# Redesigning a minibinder against cytochrome c

The target is cytochrome c from an Anaerolineae bacterium.

Target sequence: MRLRTSLLAGLLSVLLVGCGSQSATITVSGVVFDEAQIAQGRQLYAQYCASCHGANGEGQFADFPLLPDETGRFGAPPHNGYGHTSHHPDDWLIAYVRDGGISLRNPALYYPMPAFGDQLSDQEIARIIAYIKTIWHERP

Starting binder: GEDDEELVEILKALLNNPEKAKEVVQKAQRYVDESRDIDPDSLRKYIKLMQAILKYARKAYKSGKKFSEEEKEIVYDAYEVLMMLADKLEAKQ

This is the structural model for those sequences.
């Protein structure tokens, strides 16, 4: 019955080999971001985005974030699967964060999003977007 | 005229019939998808239709209506169509 202890050691070795593909990367505008850069994006998101878009991308009016208020305006939309962030090209998203939300023709649809280009570089904005890509299909 | 028919469809969609609201949203979606050169007046008209659906849904929500998953999907689809229409209108300006 001494062969059974060798089988347990072999199973442990197989489990360790199975962990070799844990490195996740995300591409934004052709630039590849690793896990550390995505984590920086999460920190930047918490600092600059979460107060309006929610700590977990749930949007400003969490109960039903896609309904307008009584003036007909929407709050900051979700960045999760209930929003539409994933429908825009990467370069459009970078420009929108840099230049602000005046790009929509009808300001009665949204409260304006501020421009962040004076506080964040395009590379930092791309890291935020890399983080958002980790959550933008989730429908919690 | 066609504008009068659209007003009647808006009123029917807003009266408490999620199937009619879904039809209006789907019609607007198909119109945007199938038309490459939508004029700005047509875009504004469809924007008003989506806004009417969403304002009615807001009124119902504030009055205590609990939305089914299907009704939530209609709201999400109307929101998405509204954003697509607004983007197309902006691109023509």
């Amino acid at each position: 019955m001494r062969l059974r202890t060798s089988l347990l050691a072999g199973l442990l070795s197989v489990l360790l080999v199975g962990c070799g593909s844990q490195s996740a990367t995300i591409t934004v505008s052709g630039v590849v971001f690793d896990e550390a850069q995505i984590a920086q994006g999460r920190q930047l998101y918490a600092q600059y985005c979460a107060s309006c878009h929610g700590a977990n991308g749930e949007g400003q009016f969490a109960d039903f974030p896609l309904l307008p208020d009584e003036t007909g305006r929407f709050g900051a939309p979700p960045h999760n699967g209930y929003g539409h962030t994933s429908h825009h090209p990467d370069d459009w998203l970078i420009a929108y964060v840099r230049d602000g939300g005046i790009s929509l023709r009808n300001p009665a649809l949204y409260y304006p999003m501020p421009a962040f280009g004076d506080q964040l570089s395009d590379q930092e904005i791309a890291r935020i977007i890399a983080y958002i890509k980790t959550i933008w299909h989730e429908r919690p | 005229g066609e504008d009068d028919e659209e007003l009647v469809e808006i009123l029917k969609a807003l009266l408490n019939n999620p199937e009619k609201a879904k039809e209006v949203v789907q019609k607007a979606q198909r119109y945007v998808d199938e038309s490459r050169d939508i004029d700005p007046d047509s875009l504004r008209k469809y924007i008003k239709l989506m806004q009417a659906i969403l304002k009615y849904a807001r009124k119902a929500y504030k009055s205590g209506k609990k939305f089914s998953e299907e009704e939530k999907e209609i709201v999400y689809d109307a929101y998405e169509v509204l954003m697509m229409l607004a983007d197309k209108l902006e691109a023509k300006q």

Every structure and effect on binding described here is computed, not measured.

## Binder helix 3 and the loop that follows

What does p.Leu54Ile + p.Ala57Val + p.Lys72Ile do to the binder, whose Leu54 rests on target Pro68 and Phe74, while its Ala57 and Lys72 graze target Leu67 and Phe64, respectively?

Predicted affinity is lower, and the starting design remains the running best. The mutant cannot be placed reliably on the target. All three new side chains branch at the beta carbon, which may suit these helices poorly, but their effects cannot be separated.

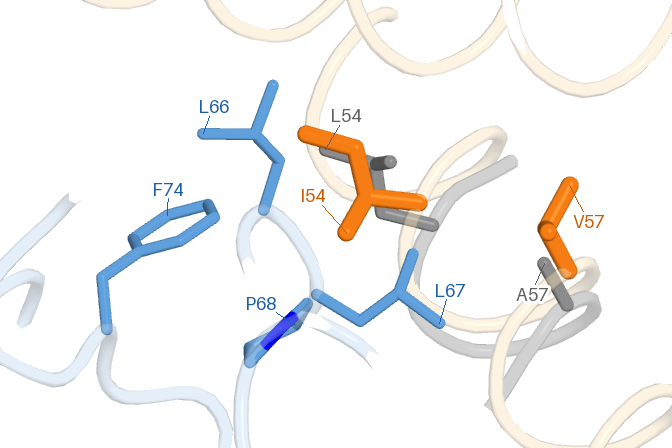
Binder replacements p.Leu54Ile + p.Ala57Val near target Leu67, Pro68 and Phe74, with old side chains in gray, new ones in orange and target residues in blue. Only one of the repeated predictions is pictured each time, with dashes for its possible hydrogen bonds; some don't hold up in repeat predictions, and the text doesn't count them.

What about p.Gln51Lys, where the binder's glutamine in helix 3 lies against target Leu109?

Predicted affinity is higher, making this the running best. Lys51 keeps the contact with target Leu109, and binder Lys62 gains a salt bridge to target Glu70. Lysine's long hydrocarbon stem may suit the leucine, though the contacts do not show why the distant bridge forms.

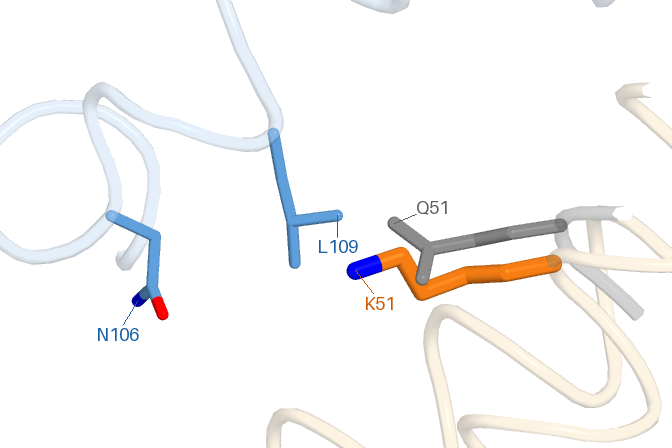
Binder p.Gln51Lys beside target Asn106 and Leu109.

How does p.Phe67Ile + p.Glu73Trp fare, given that binder Phe67, in a loop, touches target Phe64 and binder Glu73, in helix 4, forms a salt bridge with target Arg139?

This mutant has lower predicted affinity and is dropped. No dependable bound arrangement emerges. Giving up an aromatic pairing or a charge pair could each be responsible.

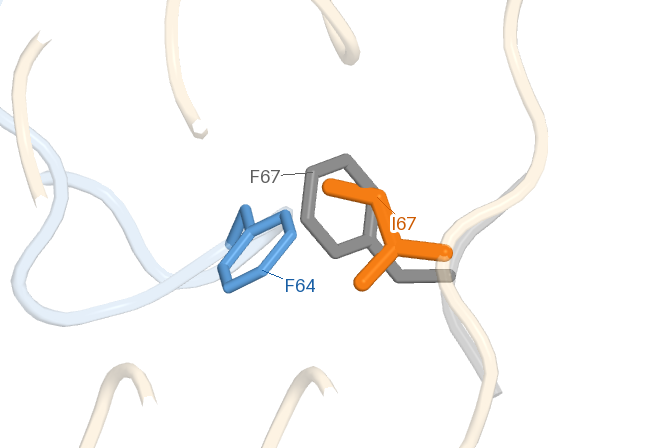
Binder p.Phe67Ile near target Phe64, with the mutant laid onto the earlier design's pose.

Does p.Lys55Asn matter, at a helix 3 position with no lasting target contact?

Predicted affinity is about the same, so Lys55 stays. The asparagine only brushes target Pro68. Binder Arg58 loses its hydrogen bond to that proline's backbone, binder Lys62 its salt bridge and binder Val75 its contact with target Leu67, which suggests that these contribute little here.

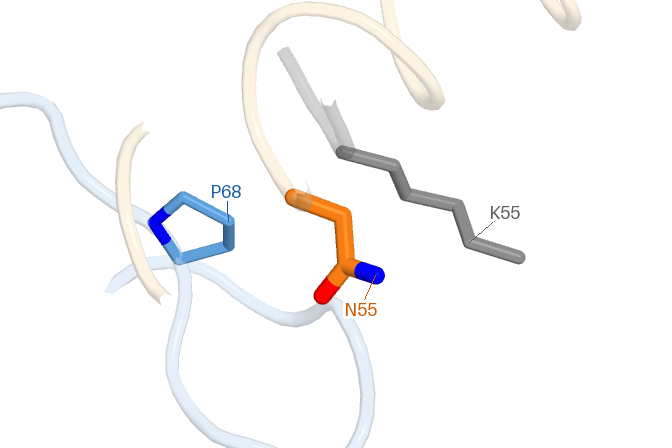
Binder p.Lys55Asn next to target Pro68.

## Where binder helices 3 and 4 meet the target

What follows from p.Arg58Ala + p.Tyr76Gln + p.Asp87Trp? Binder Arg58 lies along target Pro68, Asp69 and Glu70, hydrogen bonding to the proline's backbone and pairing with the glutamate. Binder Tyr76 touches target Phe64, Leu66 and Tyr82, and binder Asp87 touches target Ile102.

Predicted affinity is far higher, and all three replacements enter the running best. Ala58 sits on target Pro68, while Gln76 meets target Leu66 and His84 and makes a backbone hydrogen bond to the histidine. Trp87 spreads across target Trp92, Tyr96, Gly101 and Ile102. The salt bridge from binder Glu73 to target Arg139 disappears. An indole plausibly covers that largely nonpolar patch better than a carboxylate, but no replacement can be credited alone.

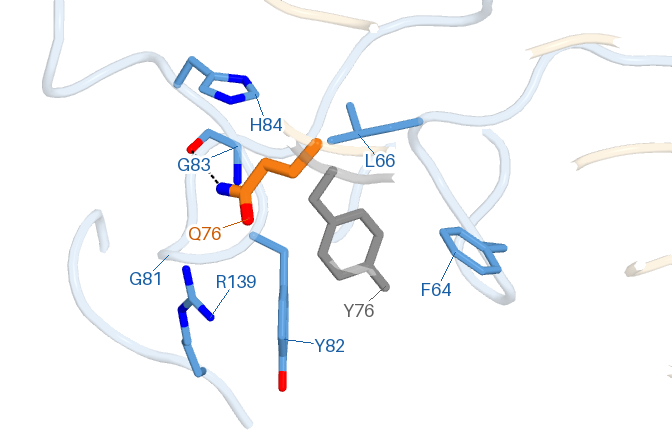
Binder p.Tyr76Gln among target residues including Phe64, Leu66, Tyr82 and His84.

What is the effect of p.Lys51Phe + p.Val75Phe, where binder Lys51 touches target Leu109 and binder Val75 nestles among target Phe64, Leu66 and Leu67?

The pair gives much lower predicted affinity and is not kept. Phe51 reaches target Pro68, Gly72 and Phe74 as well as Leu109, but Phe75 retains only target Phe64. A ring may be too large for the valine's niche, although either replacement could cause the drop.

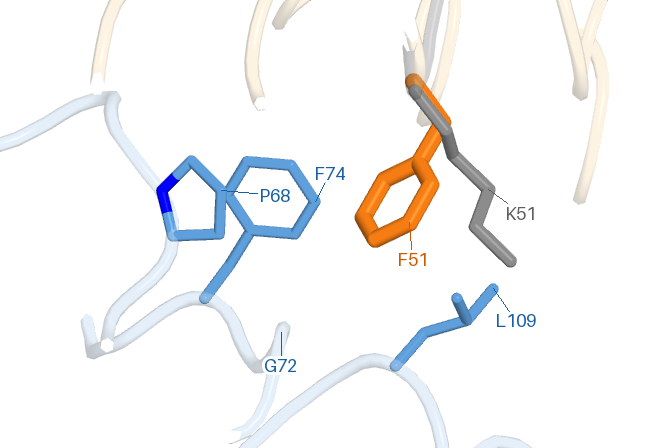
Binder p.Lys51Phe with target Pro68, Gly72, Phe74 and Leu109.

How does p.Glu90Ile compare, when the binder's glutamate in helix 4 leans on target Ile102 and Arg105 and forms a salt bridge with the latter?

Predicted affinity comes out lower, so Glu90 remains. Isoleucine touches the same residues but cannot pair with the arginine's positive charge. The missing salt bridge is the likely cost.

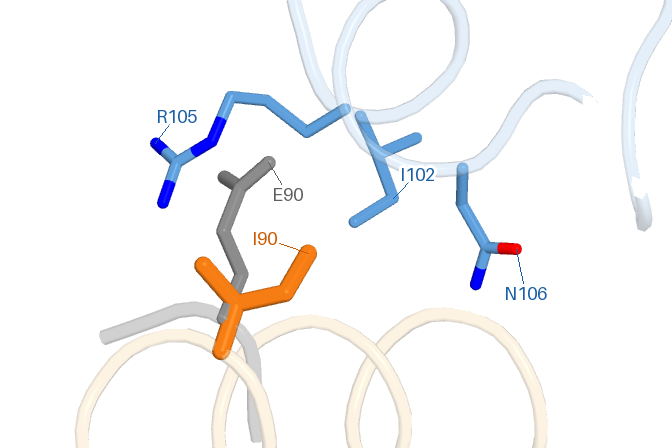
Binder p.Glu90Ile near target Ile102, Arg105 and Asn106.

And p.Ala58Ile, at the binder's alanine resting on target Pro68?

Predicted affinity is far lower, and the running best keeps Ala58. The mutant has no trustworthy bound position from which to read contacts. Since a long, flexible arginine was accommodated here, the trouble may be isoleucine's branching close to the backbone more than its size.

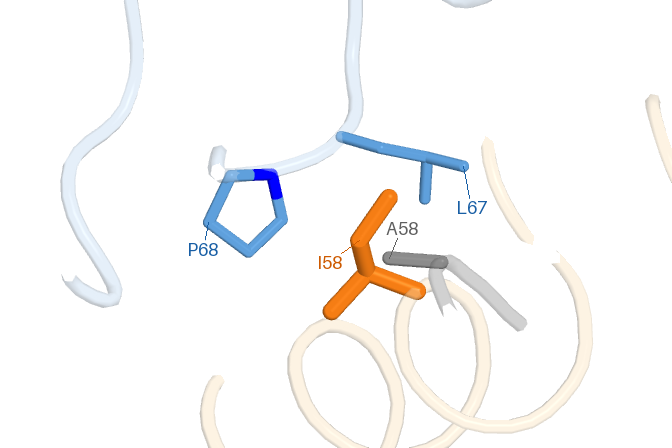
Binder p.Ala58Ile beside target Leu67 and Pro68.

What happens with p.Lys62Arg + p.Gln76Gly? Binder Lys62 has a salt bridge to target Glu70, and binder Gln76 touches target Leu66 and His84, with a backbone hydrogen bond to the latter.

With higher predicted affinity, this mutant becomes the running best. Arg62 lies against target Glu70 and hydrogen bonds to the backbone of target Pro68. Gly76 preserves the backbone bond to target His84, and binder Ala58 now also reaches target Leu67. Removing the side chain at 76 may let helix 4 settle more easily against the target, though this mutant cannot separate that from the arginine's effect.

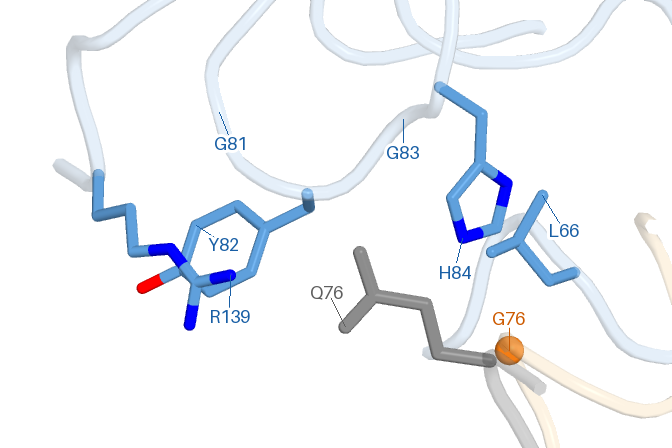
Binder p.Gln76Gly with target residues including Leu66, Tyr82, Gly83 and His84.

Does p.Val75Ile make a difference where the binder's valine contacts target Phe64, Leu66 and Leu67?

Predicted affinity is essentially unchanged, and Val75 is retained. Isoleucine touches target Phe64 and Leu67 but no longer Leu66. This hydrophobic site seems to accept a slightly larger aliphatic group without rewarding it.

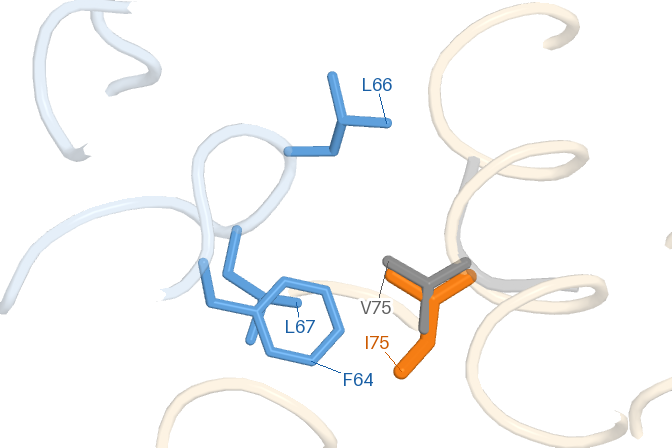
Binder p.Val75Ile among target Phe64, Leu66 and Leu67.

What comes of p.Glu70Asp + p.Gly76Tyr + p.Trp87Asp, all in helix 4? The binder's own Glu70 has no stable target contact, its Gly76 bonds through the backbone to target His84, and its Trp87 covers target Trp92, Tyr96, Gly101 and Ile102.

Predicted affinity is much lower, so the running best stands. The binder shifts on the target. Asp70 still makes no lasting contact, Tyr76 returns to target Phe64, Leu66 and Tyr82, and Asp87 merely skims target His84 and His88. Restoring the starting residues at 76 and 87 probably undoes the earlier gains, in unknown shares.

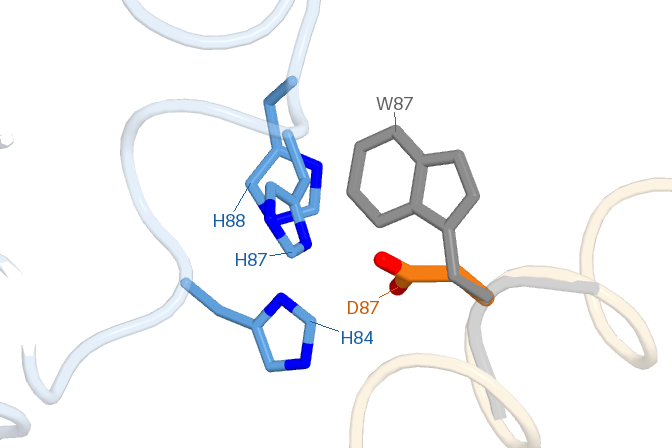
Binder p.Trp87Asp near target His84, His87 and His88, with the old binder laid onto the new pose.

How does p.Lys55Asn behave in the present running best, where the binder's lysine lightly touches target Pro68?

Once more predicted affinity hardly moves, and the replacement is left out. Asn55 makes only glancing contact with target Pro68 and Gly72, consistent with a position on the rim of the interface.

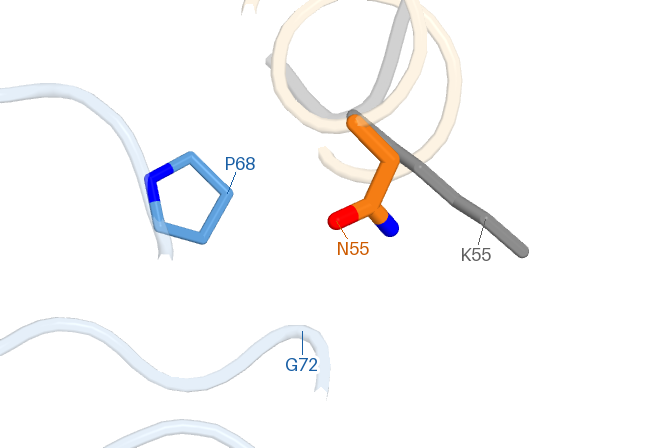
Binder p.Lys55Asn beside target Pro68 and Gly72.

What does p.Lys51Arg + p.Glu80Pro bring? Binder Lys51 rests on target Leu109, while binder Glu80 lies against target His84 and His87 and hydrogen bonds to His87.

The result is far lower predicted affinity, and neither replacement is carried forward. Arg51 keeps target Leu109 and adds a hydrogen bond to the backbone of target Ala108, whereas Pro80 only touches target His87. The binder moves, losing its Gly76 bond to target His84 among other contacts. Proline is the likelier culprit, since it disrupts helices and cannot replace the glutamate's hydrogen bond, but it is not tested alone.

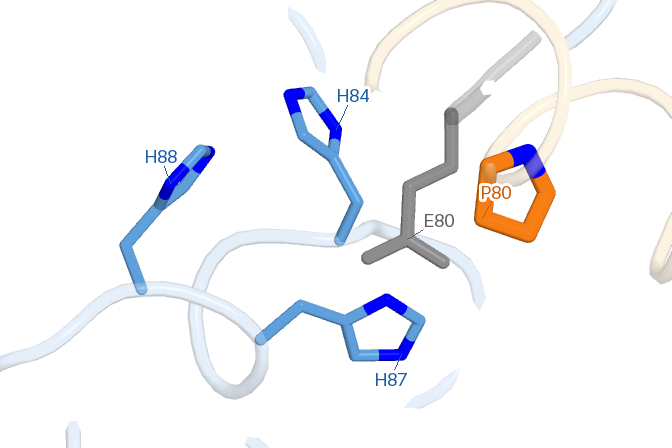
Binder p.Glu80Pro with target His84, His87 and His88.

## Around target Phe74 and out to the binder's edges

What does p.Leu54Trp do where the binder's leucine in helix 3 meets target Phe74?

Predicted affinity ends up far lower, and Leu54 stays. The tryptophan touches target Pro68, Phe74 and Leu109, and new polar contacts appear elsewhere. However, binder Gly76 and Glu80 lose their hydrogen bonds to target His84 and His87, and binder Val75 leaves target Leu67. The bulky ring may disturb the seating of helix 4, so a broader contact at one position need not mean a better fit overall.

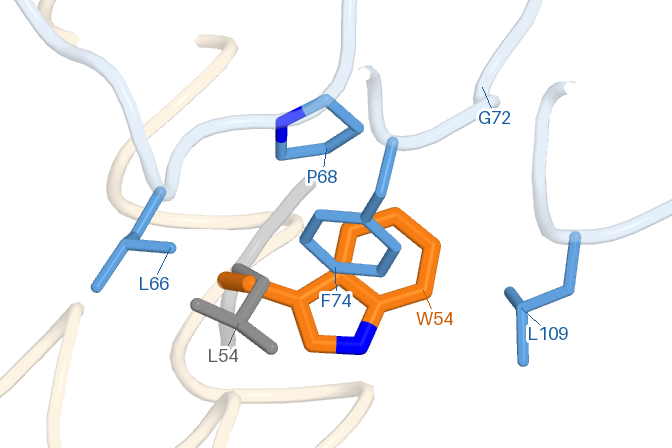
Binder p.Leu54Trp among target residues including Pro68, Phe74 and Leu109.

How about p.Leu82Phe, at the binder's helix 4 leucine that also touches target Phe74?

This mutant is set aside, with much lower predicted affinity. Phe82 contacts target Tyr110 instead of Phe74. Binder Met84 gains target His88 and Trp92, but binder Lys51 loses target Leu109, binder Ala58 loses target Leu67, and the Gly76 hydrogen bond goes. The rigid ring probably cannot occupy the leucine's space without rearranging the interface.

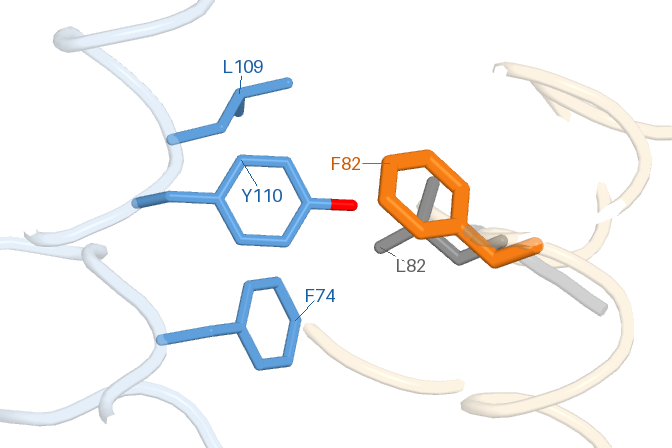
Binder p.Leu82Phe near target Phe74, Leu109 and Tyr110.

Does the charge reversal p.Glu2Lys have an effect in binder helix 1, where the glutamate has no persistent target contact?

Predicted affinity stays about level, and the running best is unchanged. The lysine makes no stable contact either, so its charge is probably too remote to matter.

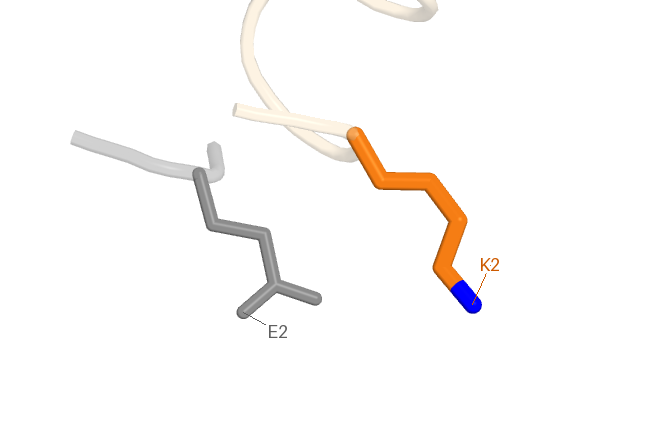
Binder p.Glu2Lys, with the old binder laid onto the new pose and no target residue close enough to draw.

What does p.Leu54Ile do by itself, at the binder's leucine against target Phe74?

There is little change in predicted affinity, so leucine is kept. Ile54 touches target Pro68 and Phe74. Among other exchanges, binder Asp77 and Glu80 gain hydrogen bonds to target His84 and His88, respectively, while binder Gly76 loses its own. Gains and losses may balance. This hints that the first mutant suffered from its other replacements, although the surrounding sequence has since changed.

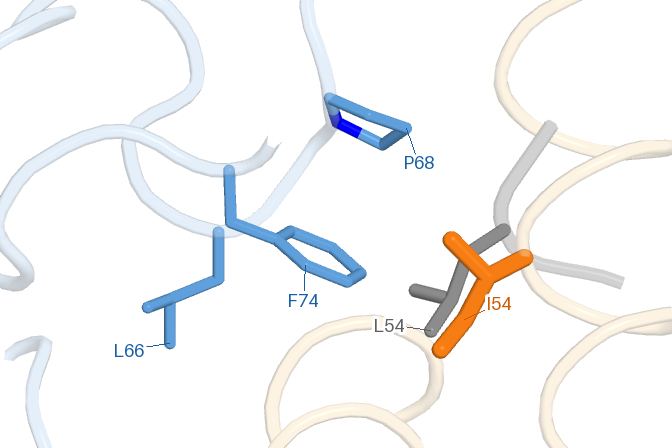
Binder p.Leu54Ile beside target Leu66, Pro68 and Phe74.

Where does p.Asp39Ser + p.Arg62Lys lead? Binder Asp39 is in a loop without lasting target contact, and binder Arg62 touches target Glu70 and hydrogen bonds to the backbone of target Pro68.

Predicted affinity is much the same, and the pair is not adopted. Ser39 also lacks a stable contact, while Lys62 trades the backbone bond for a salt bridge with target Glu70. Either basic residue seems to serve, which points to Gly76 as the likelier source of the gain from p.Lys62Arg + p.Gln76Gly.

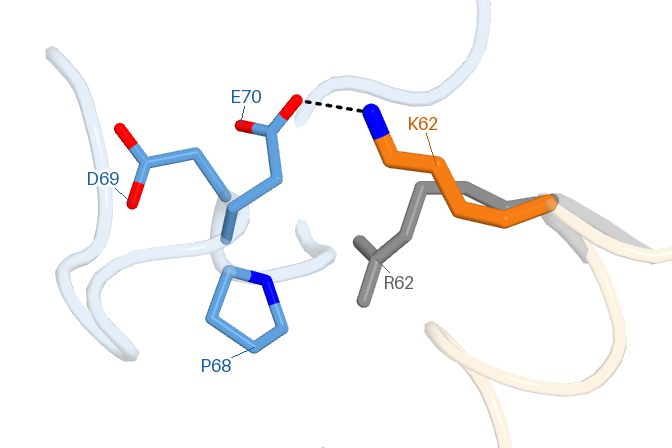
Binder p.Arg62Lys near target Pro68, Asp69 and Glu70.

## The interface as a whole

The best design overall carries p.Gln51Lys + p.Arg58Ala + p.Lys62Arg + p.Tyr76Gly + p.Asp87Trp. Its predicted affinity is far higher than that of the starting binder, and its interface is modelled with confidence.

Final binder: GEDDEELVEILKALLNNPEKAKEVVQKAQRYVDESRDIDPDSLRKYIKLMKAILKYAAKAYRSGKKFSEEEKEIVGDAYEVLMMLAWKLEAKQ

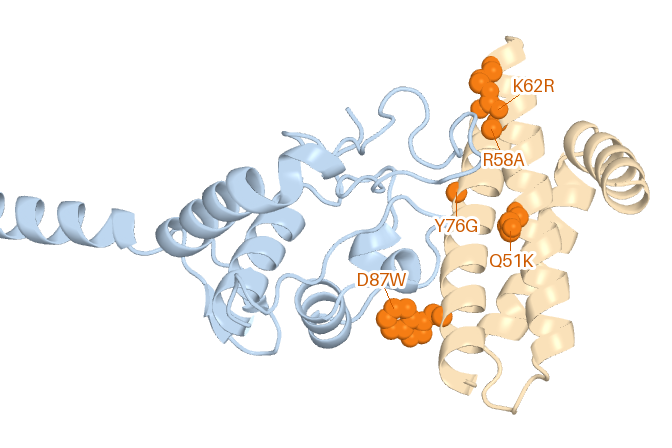
The whole final complex, with the target in pale blue, the binder in pale orange and side chains that differ from the start as orange spheres.

What, then, does this target want from a binder?

The predictions favor a closely fitted, mostly nonpolar face on helices 3 and 4. Binder Tyr61, Phe67, Val75 and Tyr79 cover the target loop bearing Phe64, Leu66 and Leu67, while binder Leu54 and Leu82 meet target Phe74. Moderate aliphatic side chains suit this region: leucine or isoleucine at binder position 54, valine or isoleucine at 75, and leucine at 82. The favored designs combine small residues at 58 and 76 with a tryptophan at 87 facing target Trp92, Tyr96 and Ile102, though these were introduced in groups.

Among the binder's polar residues, the predictions favor lysine at 51 beside target Leu109, lysine or arginine at 62 near target Glu70, and glutamate at 90 opposite target Arg105. The best design also keeps binder Glu80 against target His84 and His87. The predictions argue against isoleucine at 58, large aromatic rings at 54 and 82, and removing the charge at 90. Less certainly, they disfavor phenylalanine at 75 and proline within helix 4.